The target is a Bet v I/Major latex protein domain-containing protein from Cuscuta.

Target sequence: MRSSSPMAAGQEEVPEWIGKATAKLQGPKPHQVWSVLVEDFCNIHRWLPAVDDCWQVAGVKGEVGAVRCVATGGGKKLCNETLISVDHGARCLSYRALENNVGIHRYVSTMKVLPAAEGGGGDDEAPGCRIEWSYEADPLDGMSRERFDGLIRNHLDGMVENLEKTFPLNS

Starting minibinder: DDDDDATALAAEIARFSLSQIRSALQQLRELADDDDDDDDASEEARDALRELRRAVLSIVFYAKRNRGFRRVLLRFLRRRRRR

Predicted complex (target, then binder):
């Protein structure tokens, strides 16, 4: 609630890039995937095989304000990212980029865990769910929109593979 | 020092990096003194080396880019030389 702020009329902040990738999982339950995204926010390399390393550099794990350093490119590319919202009821979190050498100027990402079937509803104890990974960004230096979308999909595909191995359907 | 919020975050990151170094070096020293050469000791050594790599990467990256980070690092190095 903005108790003392005037209405933000006329302040328009439209990112040039908006993208979304979705993947289905068969074995993992929604709460298992959600726990991974929150609890391993600063250990995400365990789930994203294209990430070389990830570690906490500030804040408190699992809480808004936690900052992780994500290392890619054989460790030569670093990006700090801070957790800016966590909604456990909606299973939705967002984070934004801070200091980096990967060409990011403005970047906010949101990850949601959704029920397996859009019209069928989800049983939280039944295996199966979906991950929705979306972003809003200004264009990255040295990167096309299409190549960036491909990187996001590649990350998501790798995460799905690791989650399915960890929480197999017939375990 | 009464720096702003951006400098406070840089200082926190510097302290995390220095703590990683201290922890990793202590672990490696204990492994060298123990003369234990099993698979657990090998995994502990790899963990310590990973921690050192993380800290070095952060220091190189942020020292080039952040004056507050450099200031905290230099202050830390001065204190280690005092009696």
């Amino acid at each position: 609630m903005r108790s003392s702020s005037p209405m933000a009329a006329g302040q328009e902040e439209v990112p040039e890039w908006i993208g979304k990738a979705t993947a289905k999982l068969q074995g993992p339950k929604p709460h298992q995937v959600w726990s991974v995204l929150v609890e391993d926010f600063c250990n995400i390399h365990r789930w994203l095989p294209a990430v070389d390393d990830c570690w906490q550099v500030a804040g408190v794990k699992g809480e808004v304000g936690a900052v992780r350093c994500v290392a890619t490119g054989g460790g030569k590319k670093l990006c700090n990212e801070t957790l800016i919202s966590v909604d456990h009821g909606a299973r939705c979190l967002s984070y934004r980029a801070l200091e980096n050498n990967v060409g990011i100027h403005r970047y906010v990402s949101t990850m949601k865990v959704l029920p397996a079937a859009e019209g069928g509803g989800g049983d939280d104890e039944a295996p199966g769910c979906r991950i929705e990974w979306s972003y809003e960004a200004d264009p990255l230096d040295g990167m096309s929109r299409e190549r960036f979308d491909g990187l996001i999909r590649n990350h998501l595909d790798g995460m799905v593979e690791n989650l399915e191995k960890t929480f197999p359907l017939n375990s | 020092d009464d720096d702003d919020d951006a400098t406070a975050l840089a200082a926190e990151i510097a302290r995390f990096s220095l703590s990683q170094i201290r922890s990793a070096l202590q672990q490696l020293r204990e492994l060298a003194d123990d003369d234990d050469d099993d698979d657990d000791a090998s995994e502990e050594a790899r963990d310590a080396l990973r921690e050192l790599r993380r800290a070095v990467l952060s220091i190189v990256f942020y020292a080039k880019r952040n004056r507050g980070f450099r200031r905290v690092l230099l202050r830390f190095l001065r204190r280690r030389r005092r009696r």

Every structure and binding outcome here is a computed prediction, not a measurement.

Problem: The first candidate changes the binder's D to E at position 2 and Y to Q at position 62. D2 has no steady target contact, while Y62, in helix 2, hydrogen-bonds to target N80 and rests against E99. Is it expected to keep, gain or lose binding?

Solution: It is likely to gain binding, and it becomes the parent, the design to beat. Q62 gives up N80 and hydrogen-bonds to E99, while binder R65 settles against target N101. An amide suits an acidic neighbor, and E2 stays clear of the target, so position 62 is the likelier cause, though it is not tested alone.

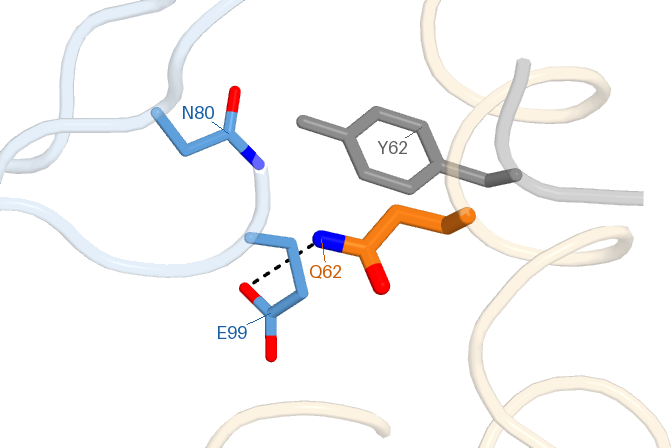
Y to Q at position 62 beside target N80 and E99, with the old side chain gray, the new one orange and target residues blue. Dashes in these pictures mark polar contacts in a single prediction; only those that persist from model to model count as bonds in the text.

Problem: Take F to R at position 16 and Q to Y at position 62. F16, in helix 1, lies on target Q56, V57 and A58, and Q62 bonds to E99. What does this do to affinity?

Solution: Predicted affinity is about unchanged, so the parent stays. R16 covers the same patch and hydrogen-bonds to the backbone of target V57 and G59, while Y62 recovers N80. Arginine's long stem can plausibly stand in for a ring, although a gain at one position could mask a loss at the other.

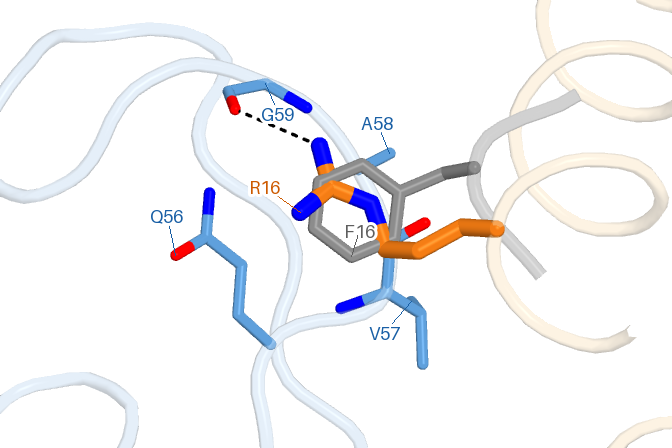
F to R at position 16, with target Q56, V57, A58 and G59.

Problem: This candidate has F to Y at position 16 and R to Q at position 65. F16 covers target Q56 to A58; R65, in helix 2, hydrogen-bonds to the backbone of target N100 and leans on N101. How does it compare with the parent?

Solution: It closely matches the parent in predicted affinity and is not kept. Y16 still rests on Q56 and V57, and Q65 shifts to target E99. Both replacements seem large enough to stay in touch with the target.

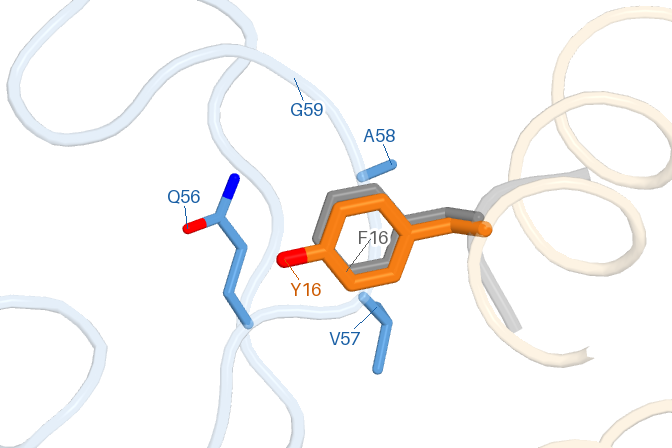
F to Y at position 16, with target Q56 through G59.

Problem: Binder S58, in helix 2, hydrogen-bonds to target W55, and binder N66, in the following loop, only grazes E99. Could S to G at position 58 with N to L at position 66 cost the binder some grip?

Solution: Yes, the predicted grip loosens greatly, and no reliable pose emerges. Glycine removes the bonding hydroxyl and tends to destabilize helices, while leucine puts a greasy group near an acid. Either could be responsible.

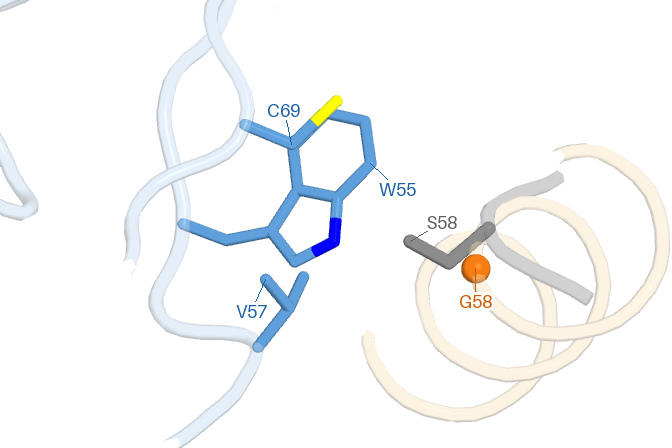
S to G at position 58, with target W55, V57 and C69.

Problem: A candidate carries F to T at position 16 and F to A at position 61. F16 covers target Q56 to A58, and F61, in helix 2, nestles against target L78, E99, N100 and N101. Claim: it binds better than the parent. Agree or disagree?

Solution: Disagree; it is predicted to bind far worse, with no dependable placement on the target. Each helix loses a large ring, and the small replacements probably cannot fill the space. Their shares of the loss cannot be separated.

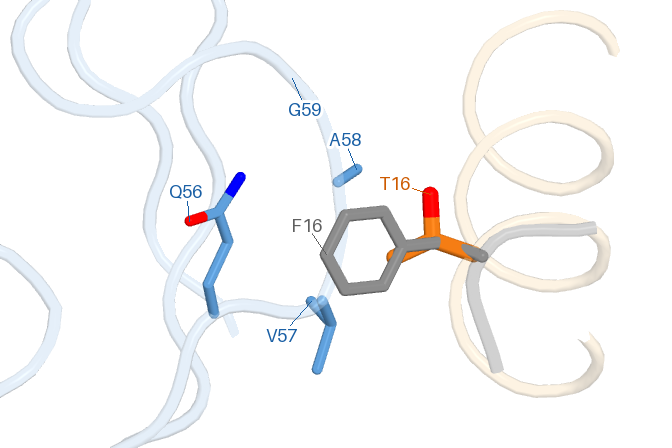
F to T at position 16, with target Q56 through G59.

Problem: Consider L to M at position 57 and F to V at position 61. Binder L57 rests on target W55, and F61 on L78 and E99 to N101. Should we expect binding to hold, rise or fall?

Solution: It is likely to fall sharply, and again the pose is uncertain. Methionine is a fairly mild exchange for leucine, whereas valine is much shorter than phenylalanine and less suited to a helix. Suspicion falls on losing F61, as in the previous candidate, though neither isolates it.

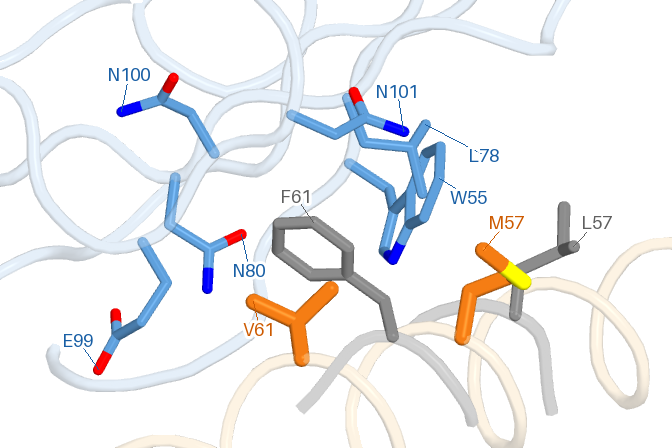
L to M at position 57 and F to V at position 61, with target W55, L78, N80 and E99 through N101.

Problem: Helix 1 receives L to I at position 9 and F to A at position 16. L9 just brushes target V67 and L98, while F16 lies across Q56 to A58. What happens to affinity?

Solution: Predicted affinity drops a long way. I9 has no lasting contact, and A16 scarcely reaches V57. A methyl group probably cannot replace the surface that phenylalanine, tyrosine or arginine offers, although position 9 may contribute too.

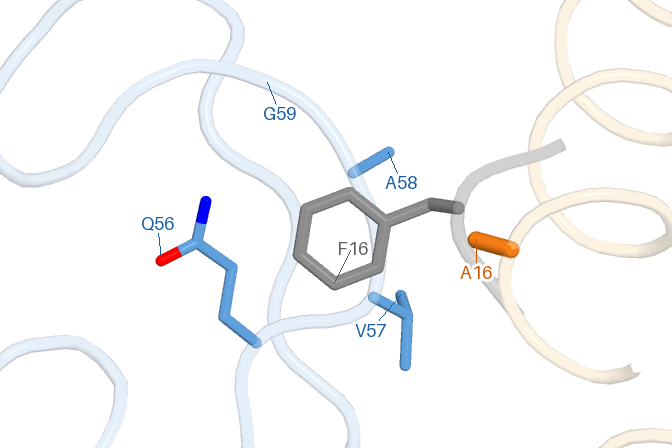
F to A at position 16, with target Q56 through G59.

Problem: Binder R54, in helix 2, forms a salt bridge with target D53 and lies against W55; R65 holds N100 and N101. How does a candidate with R to F at position 54 and R to N at position 65 compare with the parent?

Solution: It falls short in predicted affinity. F54 touches D53 and W55 but has no charge to offer, and N65 barely reaches E99 and N100. Binder R53 takes over the salt bridge, apparently without making up for the two lost arginines.

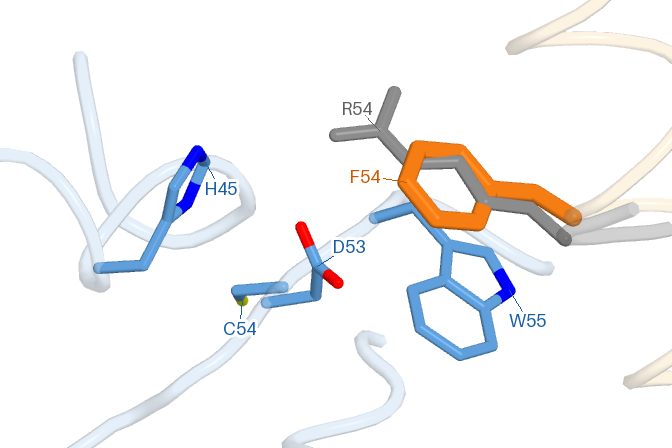
R to F at position 54, with target H45, D53, C54 and W55.

Problem: Binder E12, in helix 1, touches target A58 and hydrogen-bonds to the backbone of G59, next to F16's patch. Could E to D at position 12 with F to Y at position 16 weaken the grip?

Solution: No, the modelled grip stays about as before, and the parent is retained. The shorter D12 loses the bond and only skims V57 and A58, while Y16 covers the patch and hydrogen-bonds to Q56. Either the E12 bond matters little or the new one offsets it.

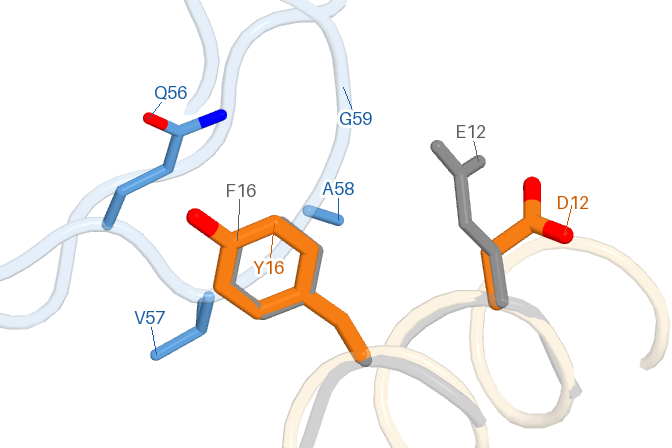
E to D at position 12 and F to Y at position 16, with target Q56 through G59.

Problem: The only substitution is R to E at position 54, where arginine pairs with target D53 and rests on W55. Claim: this candidate is the better binder. Agree or disagree?

Solution: Disagree; it is predicted to bind worse. E54 still lies on W55 and has a backbone hydrogen bond with it, but brings negative charge close to D53. Binder R53 again supplies a salt bridge. Repulsion and the loss of R54's own pairing are the likely costs.

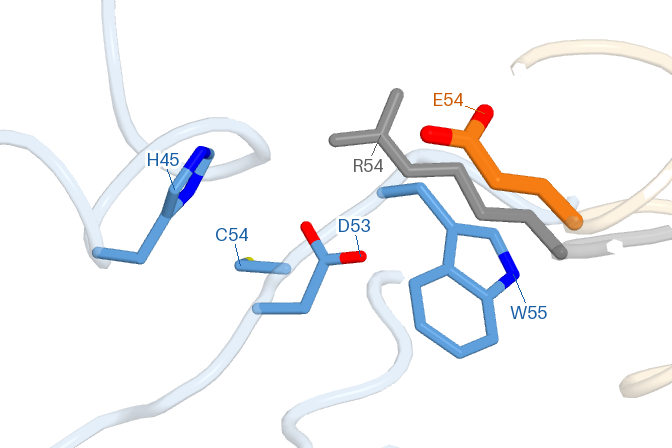
R to E at position 54, with target H45, D53, C54 and W55.

Problem: Binder S17, in helix 1, makes no steady contact with the target. Is S to N at position 17 expected to keep, gain or lose binding?

Solution: It is likely to gain binding, and this candidate becomes the parent. N17 hydrogen-bonds to the backbone of target V57, and binder L57 now also meets target L78. The longer amide apparently spans a gap that serine cannot, perhaps seating both helices more snugly.

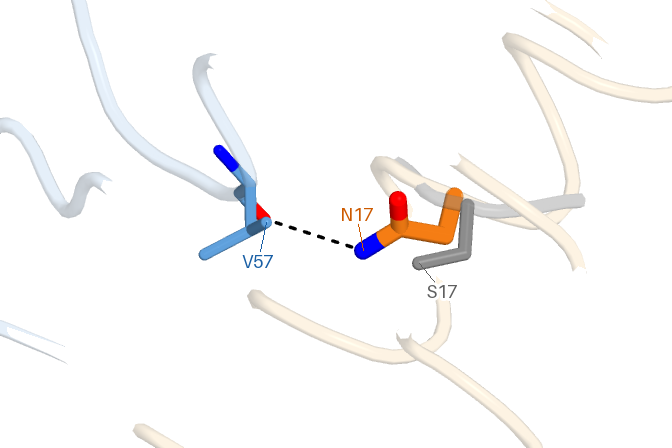
S to N at position 17, with target V57.

Problem: Binder F69 sits in helix 3, with no regular target contact. What does F to Y at position 69 do to affinity?

Solution: It lowers predicted affinity. Y69 does not engage the target either, yet the hydrogen bonds from N17 to target V57 and from S58 to W55 vanish, as does L57's contact with L78. The added hydroxyl may disturb the binder's own packing, but the contacts do not show how.

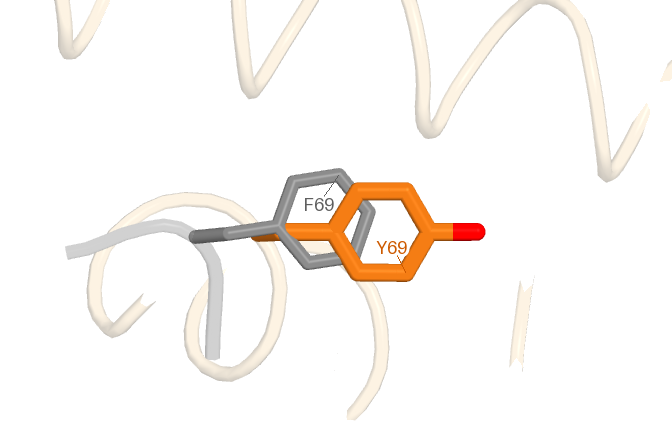
F to Y at position 69, with no target residue close enough to draw.

Problem: Now D to A at position 36, in a binder loop, accompanies F to Y at position 69. Neither original residue steadily touches the target. How does this candidate compare with the parent?

Solution: It falls far short in predicted affinity. Both new residues remain off the interface, and the same contacts disappear as with Y69 alone, although binder Q20 gains a hydrogen bond to the backbone of target Q56. A36 seems to deepen the loss, for reasons the contacts leave unexplained.

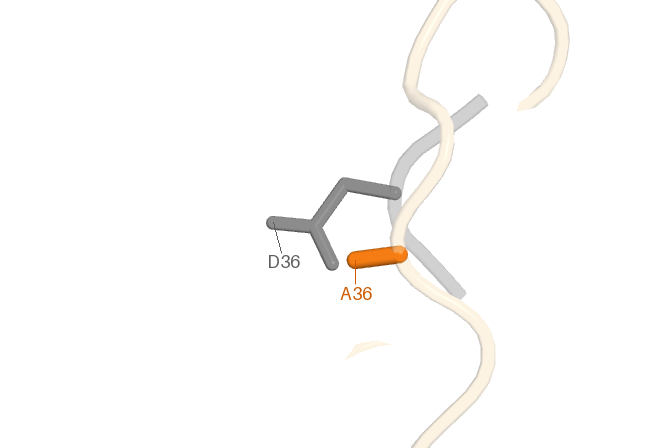
D to A at position 36, with no target residue close enough to draw.

Problem: Binder I13, in helix 1, lightly brushes target V57 and A58, and R79, in helix 3, has no steady contact. Could I to K at position 13 with R to E at position 79 cost some grip?

Solution: Yes, the predicted grip is much looser, and the binder adopts another pose. K13 forms a salt bridge with target D53 and lies on W55, while E79 stays unengaged. The lysine may favor a poorer arrangement, though the charge reversal could also matter. A new salt bridge need not mean a better interface.

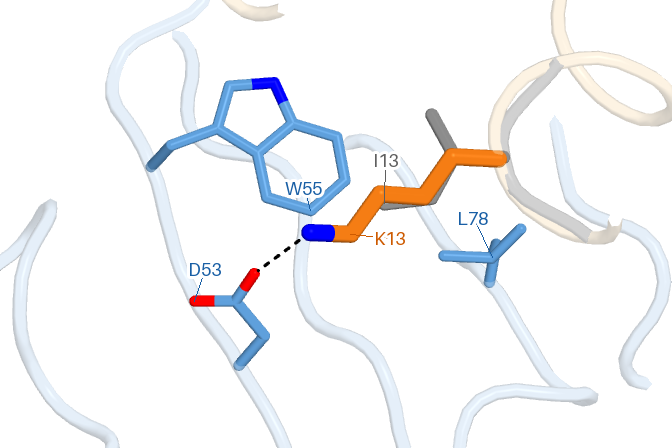
I to K at position 13, with the two binders superposed and target D53, W55 and L78 drawn.

Problem: A candidate has F to H at position 16 and R to S at position 65, replacing the residues that meet target Q56 to A58 and N100 to N101, respectively. Claim: it outbinds the parent. Agree or disagree?

Solution: Disagree; its predicted binding is far worse. H16 only grazes Q56 and V57, and S65 hardly touches E99. Binder L57, F61 and Q62 also lose hold of target L78, N101 and E99, respectively. A smaller, more polar ring and a short serine probably leave both patches poorly covered.

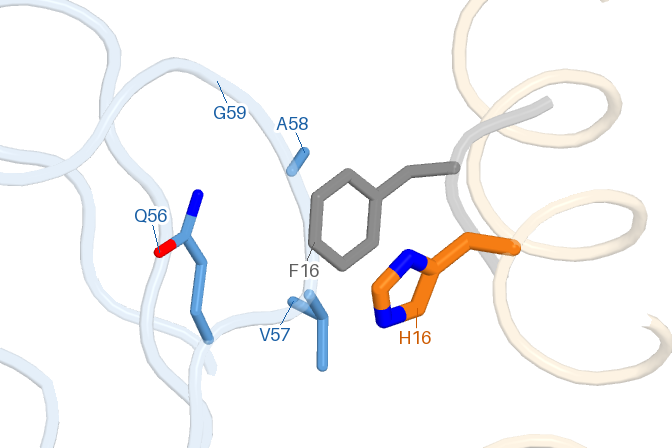
F to H at position 16, with target Q56 through G59.

Problem: Binder V72, in helix 3, has no lasting target contact. With V to R at position 72, is binding expected to hold, rise or fall?

Solution: It is likely to fall steeply. R72 finds no target partner, while binder L57, Q62 and R65 come away from target L78, E99 and N101, respectively. A long, charged side chain may upset how helix 3 supports helix 2, though the contacts cannot confirm this.

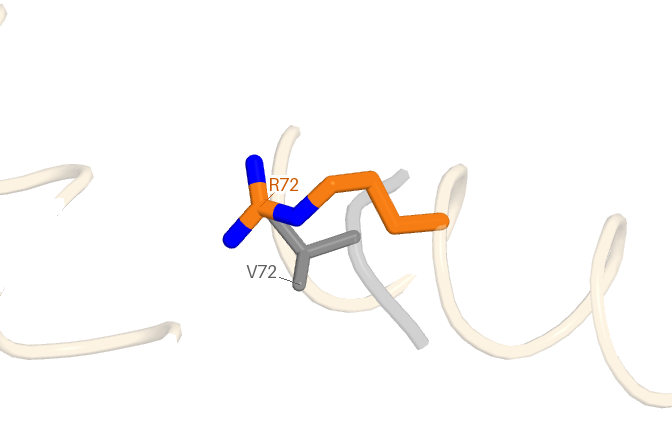
V to R at position 72, with the two binders superposed and no target residue close enough to draw.

Problem: Take Q to Y at position 62 and R to N at position 65. In this parent Q62 rests on target E99, and R65 bonds to the N100 backbone and touches N101. What happens to affinity?

Solution: Predicted affinity goes down. Y62 touches and hydrogen-bonds to E99, but N65 only skims that residue and leaves N100 and N101. Asparagine may be too short here, as in its earlier appearance, although tyrosine could share the blame.

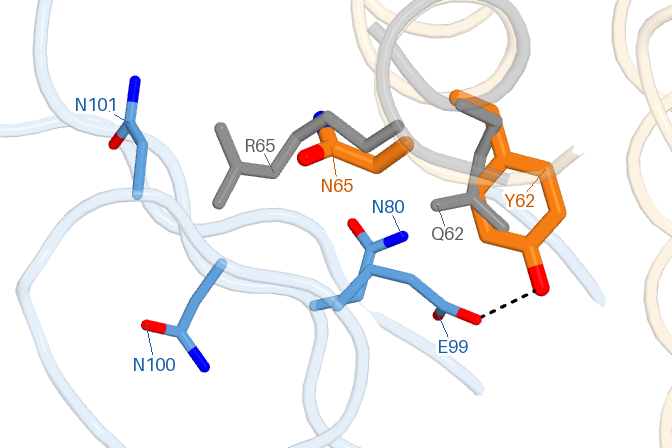
Q to Y at position 62 and R to N at position 65, with target N80, E99, N100 and N101.

The best design overall carries D to E at position 2, S to N at position 17 and Y to Q at position 62. It is predicted to bind far better than the start, with a confidently modelled interface.

Final sequence: DEDDDATALAAEIARFNLSQIRSALQQLRELADDDDDDDDASEEARDALRELRRAVLSIVFQAKRNRGFRRVLLRFLRRRRRR

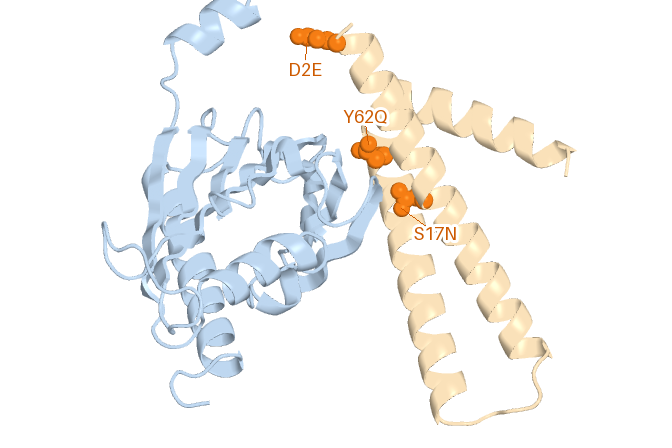
The final complex, with the target pale blue, the binder pale orange and side chains that differ from the start as orange spheres.

The predictions favor a binder that covers the target's stretch from D53 to G59 and the patch formed by L78 and E99 to N101. In helix 1, they favor asparagine at position 17 to reach the V57 backbone and a large side chain at 16: phenylalanine, or in paired substitutions tyrosine or arginine. L9 and E12 add contacts with target L98 and with A58 and G59, though aspartate at 12 appears tolerable.

In helix 2, they favor arginine at 54 opposite target D53, leucine at 57 and serine at 58 against W55, a large ring at 61, and probably glutamine at 62 beside E99. Position 65 seems to need a long polar side chain, such as arginine or glutamine.

They disfavor an acid at 54 and, judging from paired substitutions, smaller residues at 16 and 61, short ones at 65, glycine at 58 and lysine at 13. They also favor leaving F69 and V72 alone, since even residues that do not touch the target can alter predicted binding.